Designing a nanobody against a bacterial tetratricopeptide repeat protein

The target is a bacterial tetratricopeptide repeat protein, or possibly one domain of it. The site lies mainly on helices near its N-terminus and mixes hydrophobic and charged side chains.

Target sequence: MPSSDLTARMYFDQGQTAFTRGDYSGAEEYFKKAVEKDPQYHEAHRFLAESFEKQGFAHRARNAWERLHRITRDTAEQAEIKKRIDAL

Starting nanobody: DVQLVESGGGLVQAGGSLGLSCAASGTIIGVVAMGWYRQAPGKQREMVATSFQTGSPLYADSAKGRFTISRDNAKNTVYLQMNSLKPEDTAVYYCNYHVMPTIDDAEQYWGQGTQVTVSS

A model of the two together, with the target as the first chain:
Amino acid sequence: MPSSDLTARMYFDQGQTAFTRGDYSGAEEYFKKAVEKDPQYHEAHRFLAESFEKQGFAHRARNAWERLHRITRDTAEQAEIKKRIDAL
Amino acid sequence: DVQLVESGGGLVQAGGSLGLSCAASGTIIGVVAMGWYRQAPGKQREMVATSFQTGSPLYADSAKGRFTISRDNAKNTVYLQMNSLKPEDTAVYYCNYHVMPTIDDAEQYWGQGTQVTVSS
Repeated sequence: MPSSDLTARMYFDQGQTAFTRGDYSGAEEYFKKAVEKDPQYHEAHRFLAESFEKQGFAHRARNAWERLHRITRDTAEQAEIKKRIDAL
Repeated sequence: DVQLVESGGGLVQAGGSLGLSCAASGTIIGVVAMGWYRQAPGKQREMVATSFQTGSPLYADSAKGRFTISRDNAKNTVYLQMNSLKPEDTAVYYCNYHVMPTIDDAEQYWGQGTQVTVSS
């Protein structure tokens, strides 16, 4: 679900633009602001974790995936996230 | 400086439709969202609809199913199609651009407003 918070949505969009261009450091900054604005923003947490992975920051990636895991209620999604954590 | 100019407001009977448009008078760098707010007498300004660069627009509950936001980036213009209008929709409607040239520079530009009056 996208966020209902306007500012979180705007940060997320900017993060996705940076991510698509391969600017993972810039994407990370935008996604951080998105999750700060809406801590339940599932997609923003996921892309933040992926941004850390793309930069080779395994510890930070694991922490971000764990935060997503804590807010995820769907059992299948929890298992998927667990696999991503275990692979780090 | 850039100015936003709304048009399309007016008087309409309940159940009718109106289309609003908002054009920017110059070049705006870093536009991340375009939208519409409204303010009825004695009430606070409220978001009606917001269009983002990607994904689906955000609508206030009062607008869902009746209003449609769209944009024409080549014309630097945002539109609001309002259908099934009710007297409760009577307000001054403002267009709004959110601008974020850098992550630390967030600003908003507002139009002067256009009056929409829905008679019973």

All structures and binding outcomes here are computational estimates, and none has been measured. Numbering runs sequentially along each chain, without an antibody scheme. Each round mutates the working design, the best nanobody so far, and is compared with it.

1. What do F52V and L58F do in CDR2? Predicted affinity falls. F52 lies against target L6, R9 and M10, whereas the smaller valine reaches only D13. F58 touches target L6 and R9 but gives up S4. New polar contacts form elsewhere, yet apparently cannot make up for the lost hydrophobic cover.

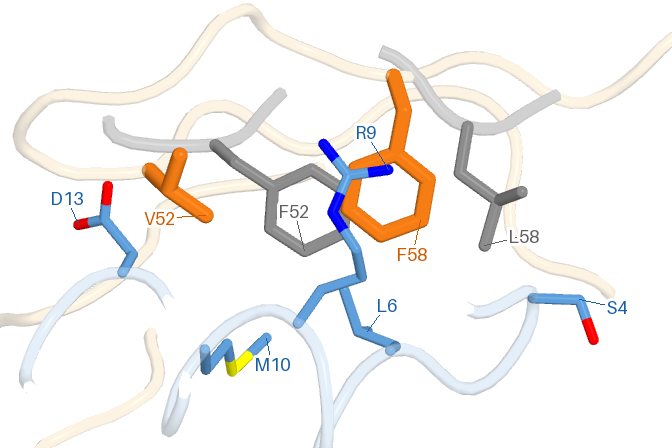
F52V and L58F beside target L6, R9, M10 and D13, with old side chains gray, new ones orange and target residues blue. The close-ups each come from a single predicted structure, whose polar contacts are dashed; the text goes by what most predictions agree on, which may be fewer bonds.

2. How does the nanobody take V32W, Q53L and H98F, one in each CDR? It is far less likely to bind, by the model, which cannot place it reliably. Originally V32 rests on target M10 and Q14, H98 also meets M10, and Q53 grazes the helix. Tryptophan may crowd this patch, but no single mutation can be blamed.

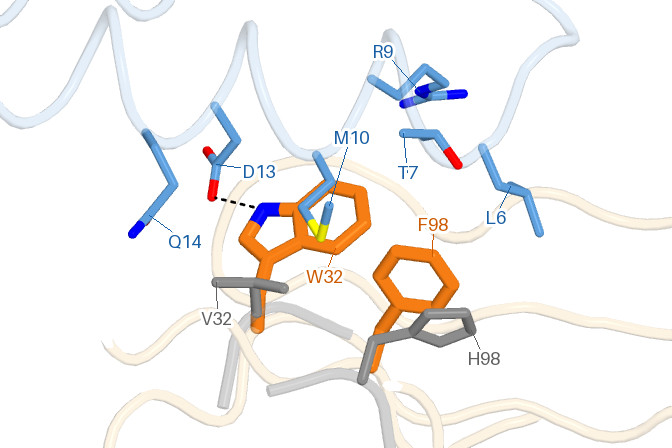
V32W and H98F near target L6, M10 and Q14.

3. What about V32I and A33Y in CDR1? The calculation strongly disfavors the pair and finds no dependable complex. Both original residues sit against target M10. Tyrosine is by far the bigger enlargement, so it may not fit where alanine does.

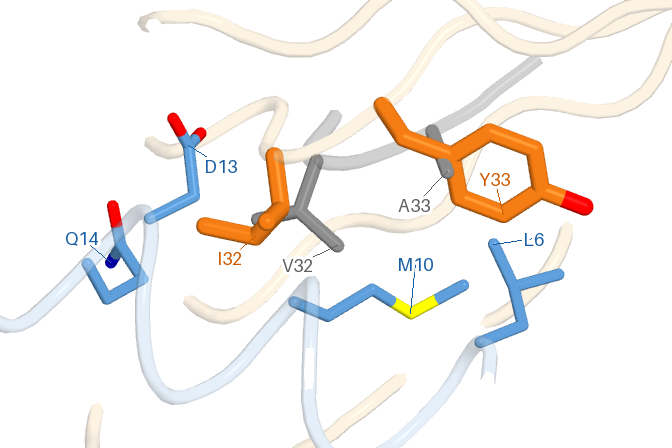
V32I and A33Y near target M10 and Q14.

4. Does P57T in CDR2 change anything? Predicted affinity rises sharply, and T57 enters the working design. Proline has no steady contact, while T57 takes over from binder S56 in making a backbone hydrogen bond to target R9. Binder F52 and T54 also gain contacts with target D13. Removing proline frees a backbone NH and probably lets the loop settle against the helix.

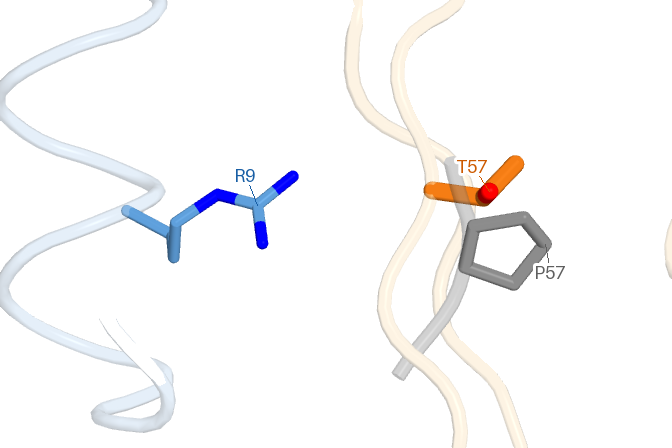
P57T beside target R9.

5. Next door, what comes of S56R? It is predicted to be very harmful, leaving no trustworthy binding mode. Serine only brushes target R9 and D13. Arginine would bring bulk and positive charge close to R9, a plausible source of trouble.

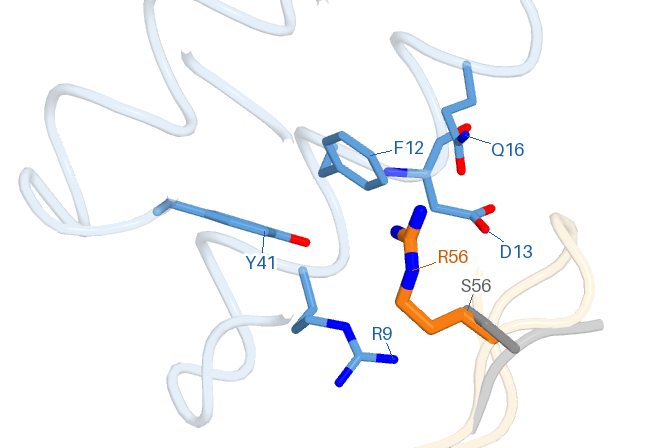
S56R laid onto the earlier design's pose, near target R9, D13 and Q16.

6. How do V32T and F52M fare together? The variant ranks far lower. T32 keeps target Q14 but loses M10, perhaps because a hydroxyl is a poor partner for methionine. M52 touches the same target residues as F52, though a flexible chain may fill the space less well than a ring. Their shares of the loss are unknown.

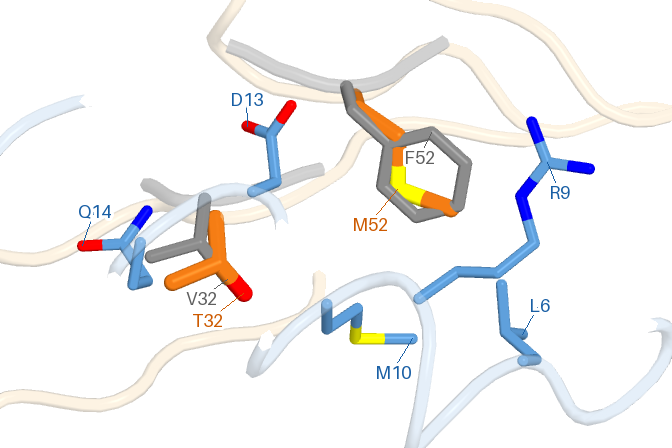
F52M and V32T beside target L6, R9, M10, D13 and Q14.

7. What does H98F do on its own in CDR3? The nanobody is less likely to bind, by the model. Either ring lies against target M10, but with phenylalanine, binder V32 loses its contact there. The slightly larger ring may disturb how the loops share that methionine.

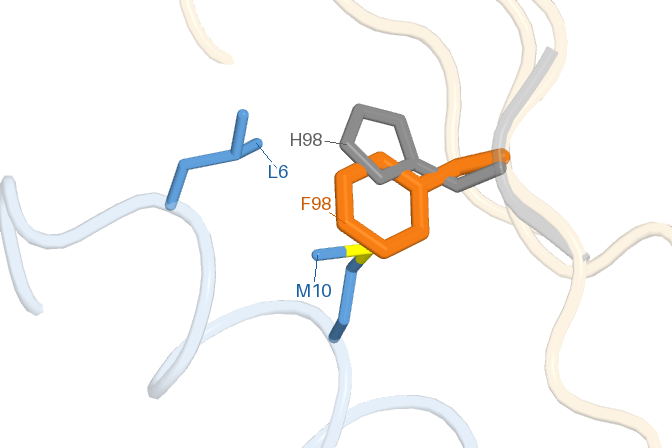
H98F beside target L6 and M10.

8. What follows from T54R and L58M in CDR2? Predicted affinity rises, and both are carried forward. R54 gives up threonine's side-chain hydrogen bond to target D13, keeps the backbone one, and stretches to Q16 and T17. M58 covers target S4, L6 and R9 as leucine does, while binder H98 picks up L6. Arginine's reach is a likely benefit, though the two mutations are not separated.

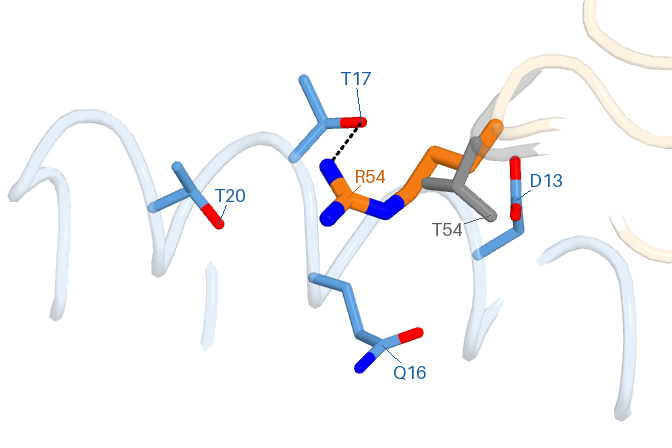
T54R beside target D13, Q16, T17 and T20.

9. How does S56E compare with serine? It is predicted to be harmless but no real help, so S56 stays. Glutamate turns a glancing contact into a salt bridge with target R9. The cost of drawing charged groups out of water may cancel that attraction.

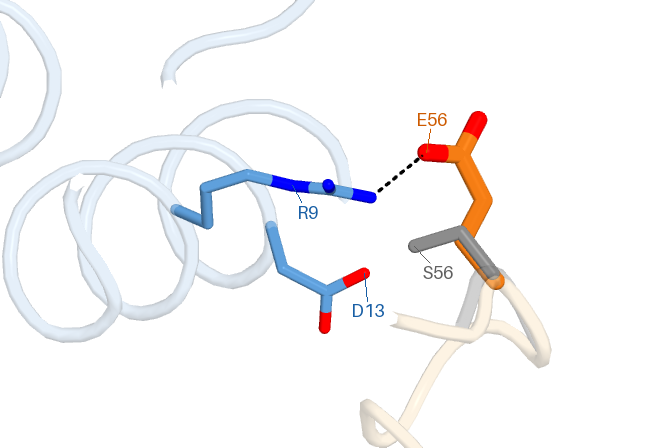
S56E beside target R9 and D13.

10. What happens with M58W, M100V and I103R? The calculation heavily disfavors them and yields no credible placement. M58 covers target S4, L6 and R9, while in CDR3 M100 meets target Y11 and I103 lies on E29, Y30 and K33. Added bulk, shorter reach or a positive charge beside K33 could each be responsible.

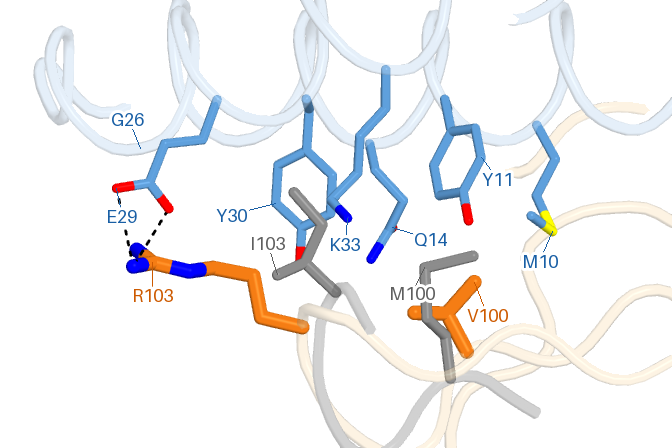
I103R and M100V near target Y11, E29, Y30 and K33.

11. Where do R54S, T57A and D104N leave the design? It ranks lower. S54 hydrogen-bonds to target D13 but falls short of Q16 and T17, and neutral N104 loses aspartate's salt bridge with target K33. Binder V32 and H98 also shed contacts. A57 keeps the backbone bond to target R9, so that bond does not require threonine.

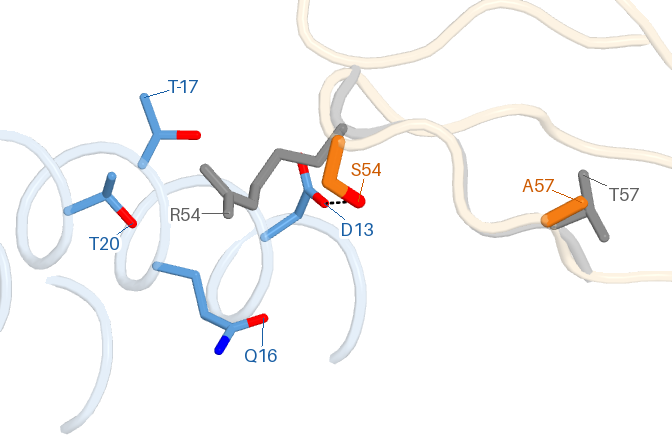
R54S and T57A, shown with target D13, Q16 and T17.

12. What is the effect of R54L alone? Predicted affinity drops. Leucine keeps the backbone bond to target D13 and still touches D13 and Q16, but misses T17. A shorter, purely hydrophobic chain seems less suited to this polar stretch.

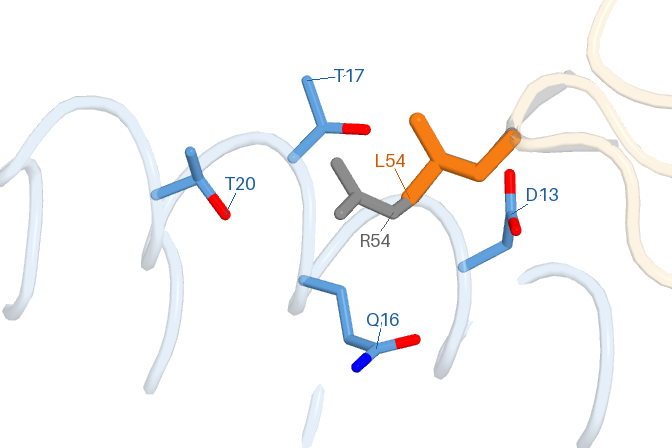
R54L beside target D13, Q16 and T17.

13. And R54H, a polar ring in the same place? This too is predicted to be harmful. Histidine contacts the same target residues as leucine, again missing T17, and binder H98 lets go of target L6. Polarity alone apparently cannot replace arginine's length and charge.

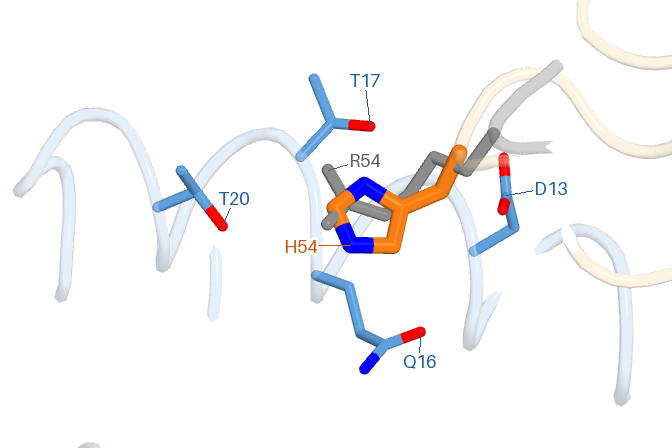
R54H beside target D13, Q16 and T17.

14. What results from R54F, T57P and D104E? Predicted affinity falls steeply. F54 reaches target Q16 and T17 but no longer rests against D13, and E104 fails to keep the salt bridge with target K33. With proline back, the bond to target R9 returns to binder S56, and binder F52 loses target M10 and D13. This echoes round 4 in reverse, making proline a strong suspect.

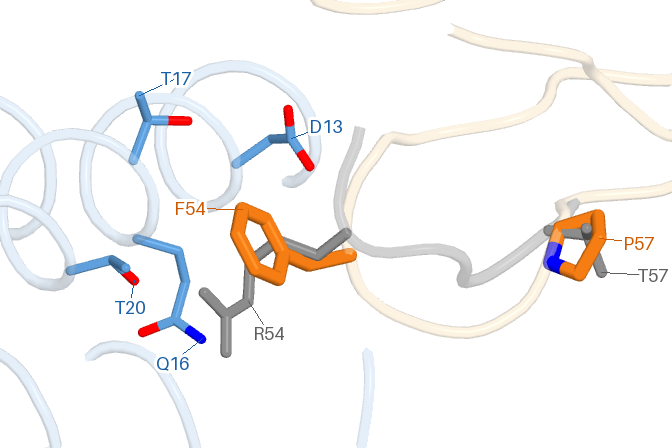
R54F and T57P with the old binder laid onto the new pose, shown with target D13, Q16 and T17.

15. How does the model judge R54I with I103F? It finds binding much less likely. I54 misses target T17, as leucine and histidine do, while F103 retains isoleucine's partners, target E29, Y30 and K33. The contacts alone do not explain so large a drop.

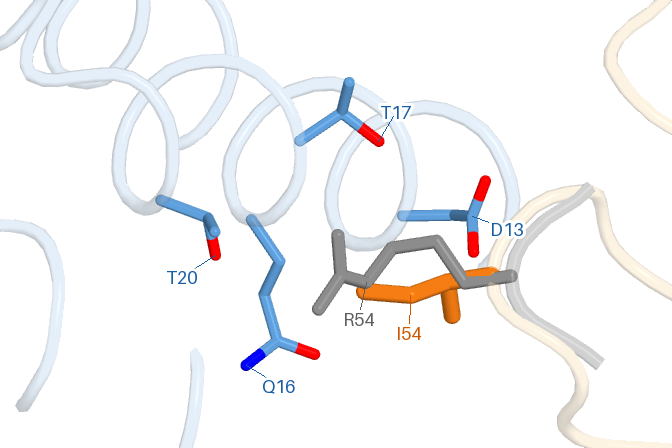
R54I beside target D13, Q16 and T17.

16. What do V32I, P101L and A106I bring? The calculation favors them, and all three are kept. I32 holds valine's contacts with target M10 and Q14, which points to A33Y as the problem in round 3. Position 101 makes no steady contact before or after, but I106 newly reaches target M10 and Y11. Binder M100 gains target Y30 and I103 adds a backbone bond to target Y11, though H98 loses target L6. A closer CDR3 fit is plausible, but no one mutation earns the credit.

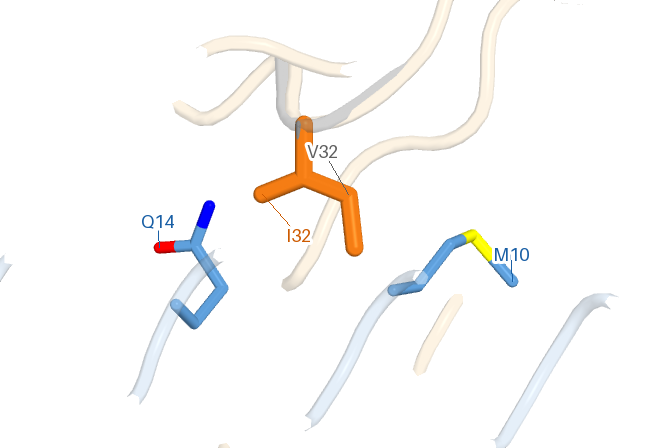
V32I beside target M10 and Q14.

The best design carries V32I, T54R, P57T, L58M, P101L and A106I. It ranks far above the start, with a confidently predicted interface.

Final nanobody: DVQLVESGGGLVQAGGSLGLSCAASGTIIGVIAMGWYRQAPGKQREMVATSFQRGSTMYADSAKGRFTISRDNAKNTVYLQMNSLKPEDTAVYYCNYHVMLTIDDIEQYWGQGTQVTVSS

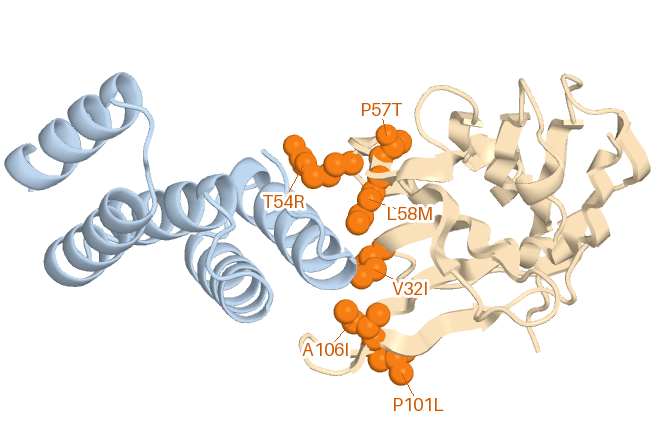
The final complex, with the target pale blue, the binder pale orange and side chains that differ from the start as orange spheres.

What does this target want from a binder? The predictions favor close, well-sized packing around target M10, supplied by binder I32, A33, F52, H98 and I106. In CDR2 they favor a non-proline residue at 57 whose backbone can bond to target R9, and a long arginine at 54 spanning target D13, Q16 and T17. Binder M58 covers target L6, and Q53 hydrogen-bonds to target D13 and Q14. In CDR3, the preferred design sets hydrophobic M100 and I103 against target Y11 and Y30, with aspartate at 104 pairing with target K33.

The calculations argue against proline at 57, arginine at 56, phenylalanine at 98, and leucine or histidine in place of R54. Large aromatics at 32, 33, 58 or 103 and replacements for F52 also look risky, although these are tested only in combinations.